# Editing a minibinder against a Rhodobacterales deaminase

The target is a CMP/dCMP-type deaminase domain-containing protein from Rhodobacterales.

Target sequence: MKTPPNLENLDVESLLRRTFELAQSARSKGNHPFGALLCDFDGNIALEIENTVGDLNDSTCHAEQNLMSAASRKFTREELAELVMVTSTEPCAMCAGATFWVGVRAVVYGLSELALVEMCTSEASPHPEVLNLPCRRVFESSPNHPTVVIGPLLEDEARKPHEGFWTAGY

Starting binder: LYWLNLTVEELEAMSVEELEAIIRQAFADLGYSEEEAEEIVENLRIYKTPRVRAQFVHENNRYFAALRERERAQQ

Backbone model:
Amino acid sequence: MKTPPNLENLDVESLLRRTFELAQSARSKGNHPFGALLCDFDGNIALEIENTVGDLNDSTCHAEQNLMSAASRKFTREELAELVMVTSTEPCAMCAGATFWVGVRAVVYGLSELALVEMCTSEASPHPEVLNLPCRRVFESSPNHPTVVIGPLLEDEARKPHEGFWTAGY
Amino acid sequence: LYWLNLTVEELEAMSVEELEAIIRQAFADLGYSEEEAEEIVENLRIYKTPRVRAQFVHENNRYFAALRERERAQQ
Repeated sequence: MKTPPNLENLDVESLLRRTFELAQSARSKGNHPFGALLCDFDGNIALEIENTVGDLNDSTCHAEQNLMSAASRKFTREELAELVMVTSTEPCAMCAGATFWVGVRAVVYGLSELALVEMCTSEASPHPEVLNLPCRRVFESSPNHPTVVIGPLLEDEARKPHEGFWTAGY
Repeated sequence: LYWLNLTVEELEAMSVEELEAIIRQAFADLGYSEEEAEEIVENLRIYKTPRVRAQFVHENNRYFAALRERERAQQ
């Protein structure tokens, strides 16, 4: 059995804040406000990624999905097992599945999906589309291959790239 | 459930040991296992400042309360 991820040396605040900057950058380019990065257990960043749904007209191009696709091409399974995904928003079930298959064993996230759904909910859109399957439950479906999940954290800051994006433009 | 009413300011004034006890109590009240609680307790030690630890406890307990409520409604 591999040694569990040891995250004691991560500056999770700085890493999360970097993902909020990536989310704001995605928004400024006309994409959805989501960002993610991969780092080692000491917090050295190996990859950064933004949402590109708008750029590519591809509904699957979530920040985490893009990150996992790029990481799978760049790193070996052994290297991936020693990396941490830090992401601005709780991964959806699609992205959790990608993370599992790629073999990244630790996830840190800022804004909860519950909070995001609240921001997307309005009189005009009272039932925003969501899978209602938290990433923790996806990872727990494979109990012999655990994924460490940390979050929500810094939600007040994590909300900022989303302000005015979904419903409150008027 | 008293832990839902604790503010970030109140939590910030607590020791790490008091915060660990609050996490354990919240998880017990919500019906999560001791193992699930200890995973979150271990994560508390990652955070470097009292403010961030307090934010983590506050946000985490509320998140798991909402998650448990949603899961029970689906049964």

Every structure and binding effect described here is predicted by computation, and none has been measured.

## Helix 4 and the neighbouring target surface

Q: What does the binder mutant L1Q/F56L do to complex formation?

A: Complex formation is predicted to be strongly favoured, and this mutant becomes the parent sequence. Position 1, in a loop, makes no lasting target contact either way. In helix 4, F56 packs against target L153, whereas L56 only grazes it. Meanwhile, binder E39 gains a salt bridge to target R136, and binder E59 gains a hydrogen bond to the backbone of target L153. A smaller side chain may let the helix settle better, though neither edit is tested alone.

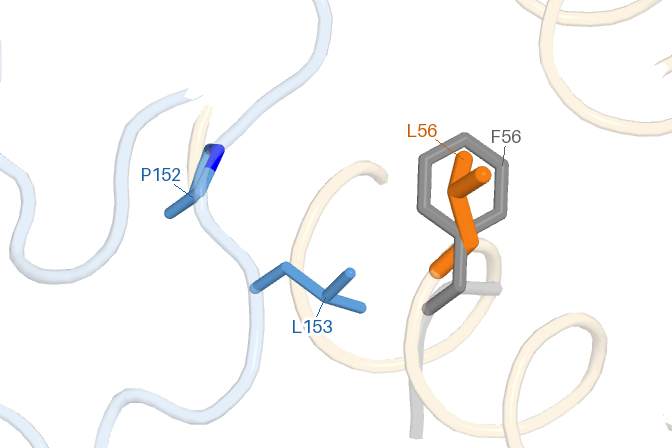
F56L beside target P152 and L153, with the old side chain gray, the new one orange and target residues blue. These views use one predicted model apiece and draw its polar contacts as dashes; the description keeps to bonds found in a majority of the models.

Q: What is the expected affinity change for F64M?

A: A large predicted decrease. In helix 4, F64 packs against target R136, but with methionine the binder cannot be placed reliably. A flat ring probably supports the arginine side chain better than a flexible chain does.

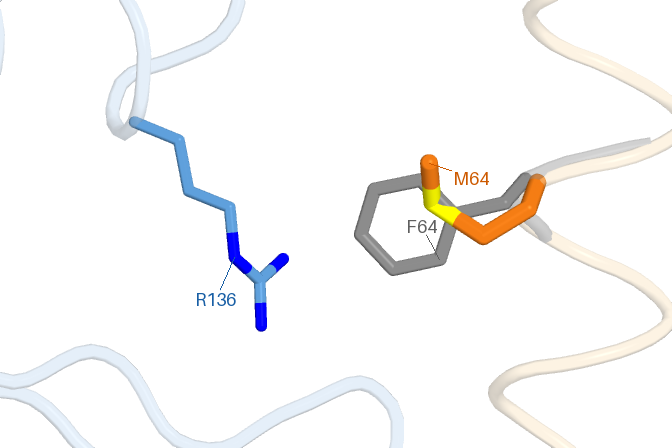
F64M near target R136, with the mutant laid onto the parent's pose.

Q: Does N43T/E59F leave the binder binding better or worse than the parent sequence?

A: Worse, by prediction. In helix 3, N43 hydrogen-bonds to the backbone of target V149, while T43 packs on target I150 instead. E59 hydrogen-bonds to the backbone of target L153, L154 and E155; F59 packs along that stretch but cannot make those bonds. Binder L56 gains packing on target L153, and binder E39 loses its salt bridge. Trading polar bonds for packing seems costly, although the edits cannot be separated.

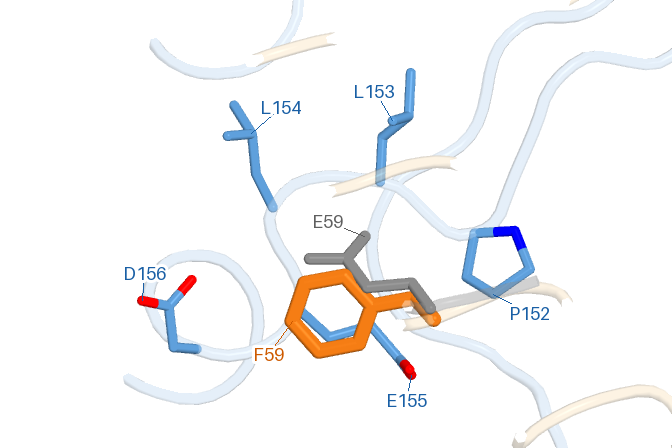
E59F beside target P152, L153, L154, E155 and D156.

Q: Is V52L likely to hurt the interaction?

A: No, the predicted interaction stays about the same. In helix 4, V52 packs on target E13 and L153, and L52 keeps only E13. Binder I46 picks up target V12, while the E39 salt bridge and E59's bond to the target L153 backbone disappear. The changes may offset each other, and the parent sequence keeps valine.

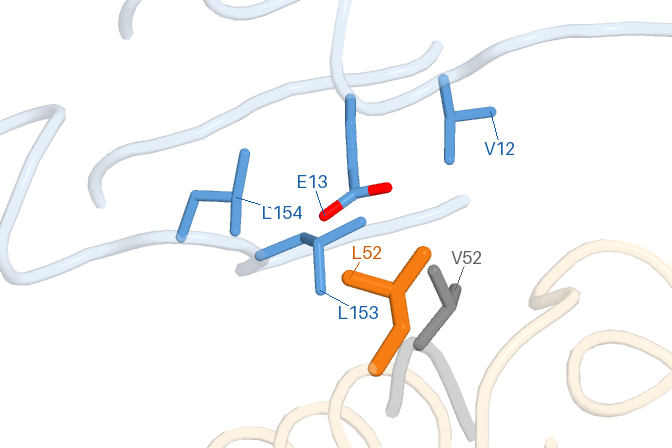
V52L among target V12, E13, L153 and L154.

Q: How would F64Y/A66T change the interaction?

A: It is predicted to weaken it. Y64 hydrogen-bonds to target R136 in place of phenylalanine's packing. Further along helix 4, T66 packs on target L114, which alanine only brushes, but binder R70 loses its packing on target N132. The new contacts apparently do not repay those lost, and either edit could be responsible.

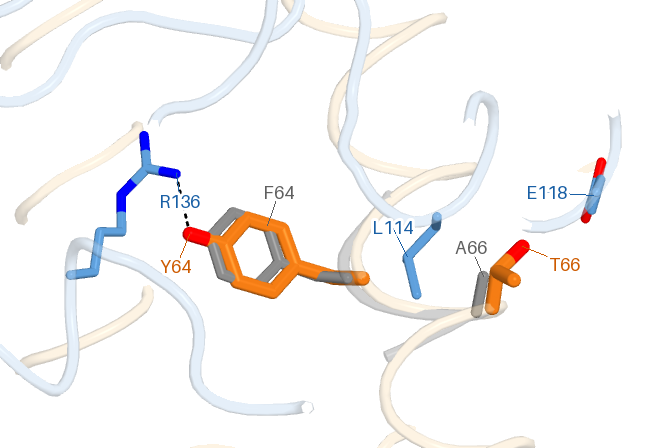
F64Y/A66T with target L114, E118 and R136.

Q: Does E59F/Y63W strengthen the binder's hold?

A: No, predicted binding gets much weaker, and no dependable binding arrangement emerges. In the parent sequence, Y63 of helix 4 hydrogen-bonds to target E90 and packs among target E90, S112, L114 and P152. Tryptophan is bulkier and lacks the hydroxyl, so it may fit poorly. F59 also gives up the backbone bonds, which could contribute.

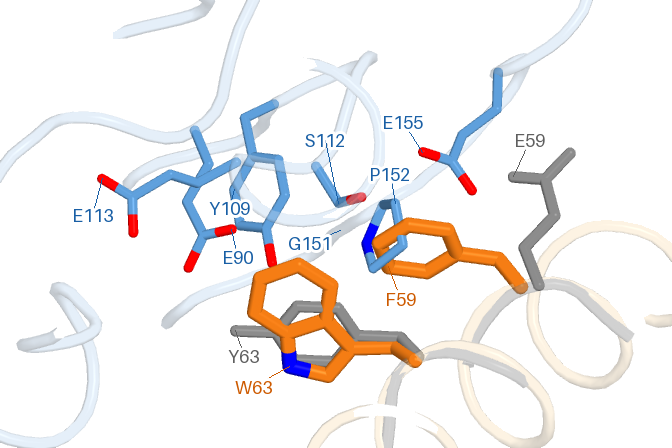
E59F/Y63W laid onto the parent's pose, near target E90, Y109, S112, P152 and E155.

## Helix 3 and the Y63 site

Q: What does I46V/Y63L do to complex formation?

A: Complex formation is predicted to be strongly disfavoured, and the binder's position becomes uncertain. I46, in helix 3, packs on target L7 and I150, and the shorter valine may not reach as well. L63 has neither the ring nor the hydroxyl that tyrosine presents to target E90. Either loss could matter.

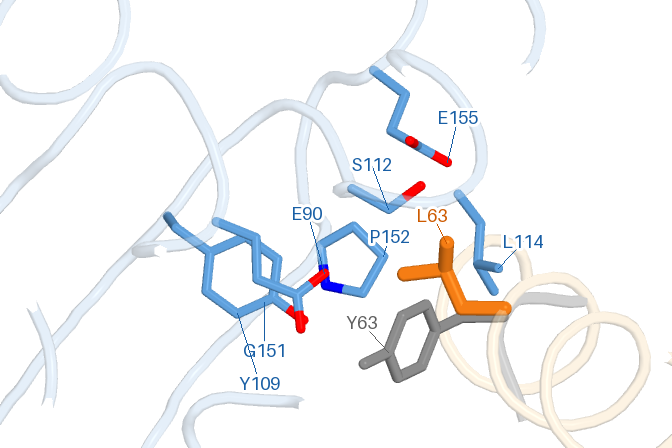
Y63L laid onto the parent's pose, near target E90, Y109, S112, L114 and P152.

Q: What affinity change is expected for I46N?

A: A large decrease is expected, again without a trustworthy model of the complex. This edit stands alone, so position 46 itself matters. A polar amide is probably a poor partner for the hydrophobic side chains of target L7 and I150.

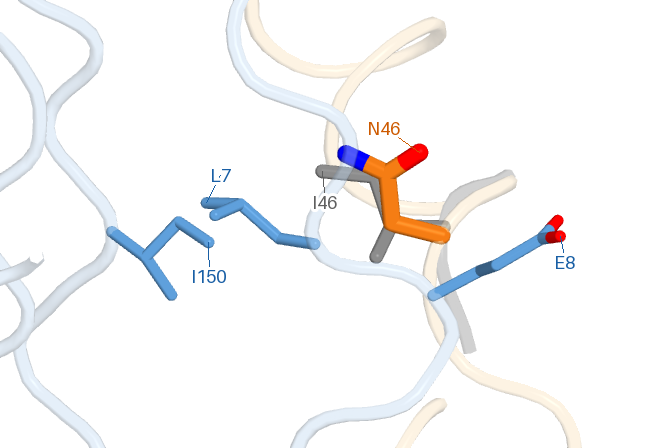
I46N laid onto the parent's pose, beside target L7, E8 and I150.

Q: Does E42N/N61V bind better or worse than the parent sequence?

A: It is predicted to bind better, and both edits join the parent sequence. Neither position 42 in helix 3 nor position 61 in helix 4 touches the target consistently, before or after, so contacts do not explain the gain. Removing a negative charge or altering the binder's own packing might play a part.

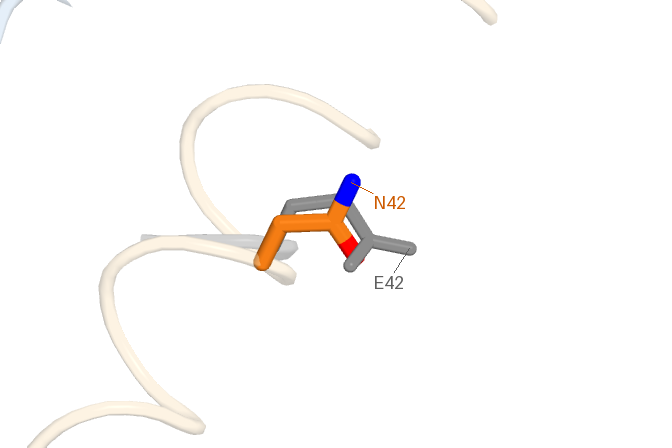
E42N, with no target residue near enough to be drawn.

Q: Could you say whether Y63R/A66H is likely to hurt the interaction?

A: Yes, it is predicted to hurt badly, leaving no reliable placement. Arginine could in principle pair with target E90, but it may not reproduce tyrosine's fit against target S112, L114 and P152. H66 also adds bulk near target L114, so this mutant does not isolate the cause.

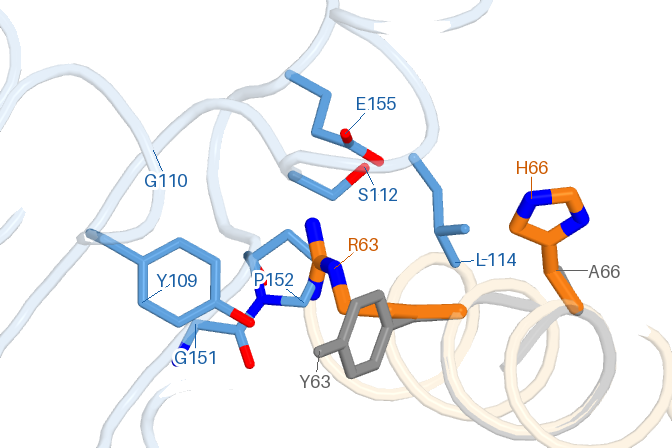
Y63R/A66H laid onto the parent's pose, near target Y109, S112, L114 and P152.

Q: How would I40Q change the interaction?

A: The prediction is that it would weaken it. Both side chains at this helix 3 position only skim target R136, but binder E39 loses its salt bridge to that arginine. Binder E36 gains one to target R137, while binder Y47 and L56 gain packing on target I150 and L153, respectively. These scattered shifts suggest that isoleucine helps position the helix.

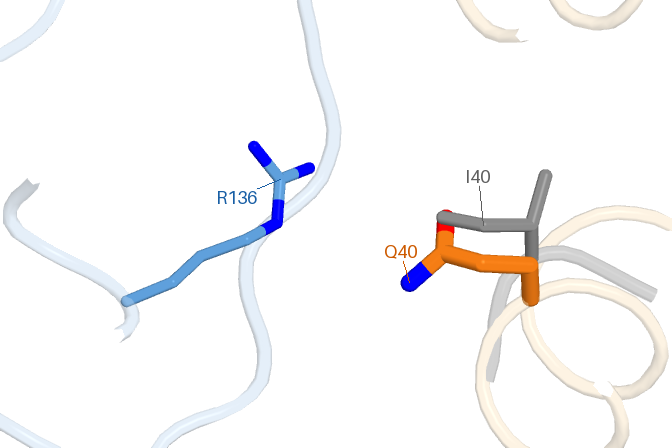
I40Q beside target R136.

Q: Does Y63K tighten the binder's grip?

A: No, modelled binding gets much weaker, and the complex cannot be pinned down. This single edit shows that a positive charge offered to target E90 does not substitute for tyrosine. Together with the tryptophan, leucine and arginine mutants, it suggests that the site needs tyrosine's particular shape and hydroxyl.

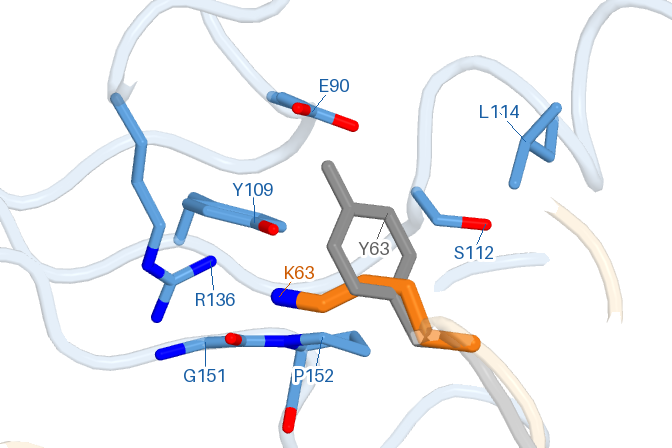
Y63K laid onto the parent's pose, near target E90, Y109, S112, L114 and P152.

## The loop after helix 3 and the length of helix 4

Q: What does Y47L do to complex formation?

A: Complex formation is predicted to be strongly favoured, and L47 enters the parent sequence. At this loop position, tyrosine packs on target V12, while leucine packs on both V12 and L153. Binder L56 also closes onto target L153. A compact, branched side chain seems to let this hydrophobic cluster fit together more snugly.

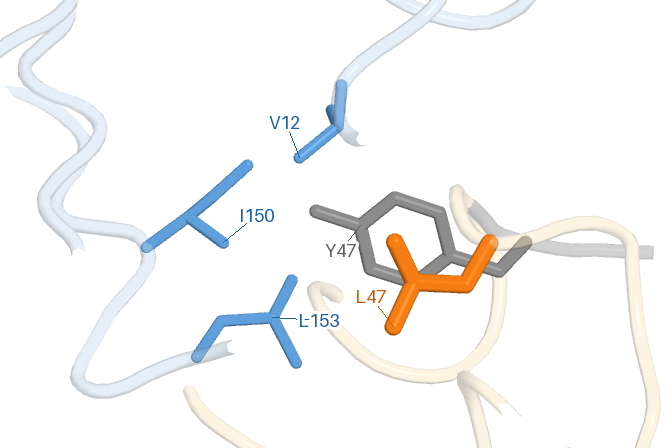
Y47L among target V12, I150 and L153.

Q: What is the expected affinity change for E59L?

A: A predicted decrease. E59 sits close to the like charge of target E155, yet it hydrogen-bonds to the backbone of target L154 and E155. Leucine removes the repulsion and packs on target P152, L153 and E155, but forfeits the bonds. As the F59 mutants hint, those bonds appear to be worth more than added hydrophobic contact.

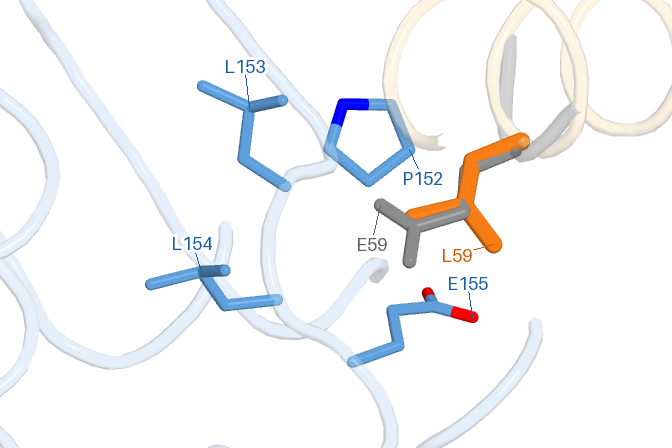
E59L beside target P152, L153, L154 and E155.

Q: Does A66H/Q74R leave binding better or worse than in the parent sequence?

A: Neither; predicted binding looks about equal, and the parent sequence is unchanged. H66 packs on target L114 with no evident benefit. Near the end of helix 4, R74 only grazes target N132, as glutamine does. Since histidine is tolerated here, Y63R is the likelier cause of the loss with Y63R/A66H.

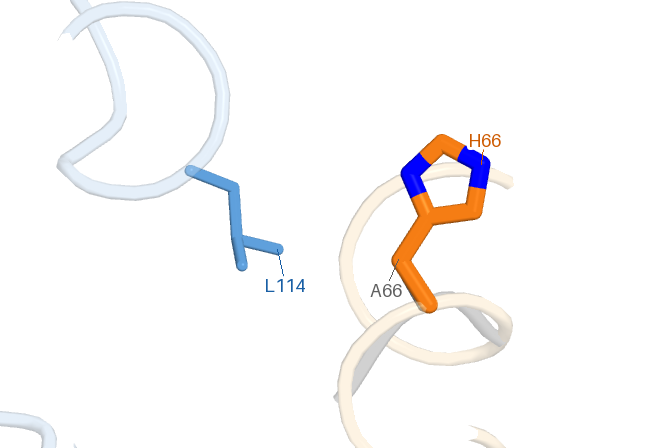
A66H beside target L114.

Q: Would you expect L47R/E59Q to hurt the interaction?

A: Yes, it is predicted to hurt greatly. R47 forms a salt bridge with target E13 but abandons the packing on target V12 and L153. Q59 packs on target E155 without glutamate's backbone bonds. Binder I46 gains contact with target E8, but the E39 salt bridge goes, as does the packing of binder N43 on target I150 and binder V52 on target L153. Both edits remove contacts, so their shares are unknown.

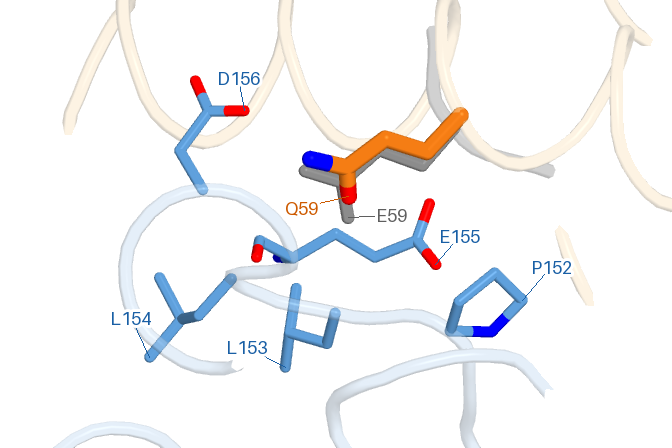
E59Q beside target P152, L153, L154, E155 and D156.

## The whole interface

The best design carries L1Q/E42N/Y47L/F56L/N61V. It is predicted to bind far better than the starting binder, with a confidently modelled interface.

Final binder: QYWLNLTVEELEAMSVEELEAIIRQAFADLGYSEEEAEEIVNNLRILKTPRVRAQLVHENVRYFAALRERERAQQ

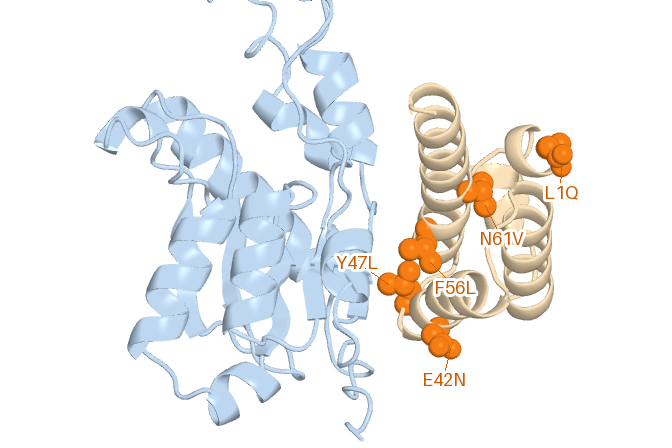
The final complex, with the target pale blue, the binder pale orange and side chains that differ from the start shown as orange spheres.

The predictions favour hydrophobic side chains on the patch formed by target L7, V12, I150 and L153. Binder I46 covers L7, L47 spans V12 and L153, and V52 and L56 complete the packing around L153. Leucine is preferred to tyrosine at binder position 47, and a polar residue at 46 is best avoided.

They also favour specific polar partners. Binder Y63 hydrogen-bonds to target E90 and Y109 while packing against S112, L114 and P152, and every mutant replacing it is predicted to bind far worse. Binder E59 bonds to the backbone of target L154 and E155, and is worth keeping despite the nearby negative charge. Binder N43 and N60 bond to the backbone of target V149 and P152, respectively.

At the target's arginines, the modelled interface uses binder F64 for packing and E39 for a salt bridge with R136, while binder E71 pairs with R137. The predictions favour retaining F64 and the nearby I40. They argue against swapping backbone hydrogen bonds for hydrophobic bulk, or giving up established packing for a new salt bridge.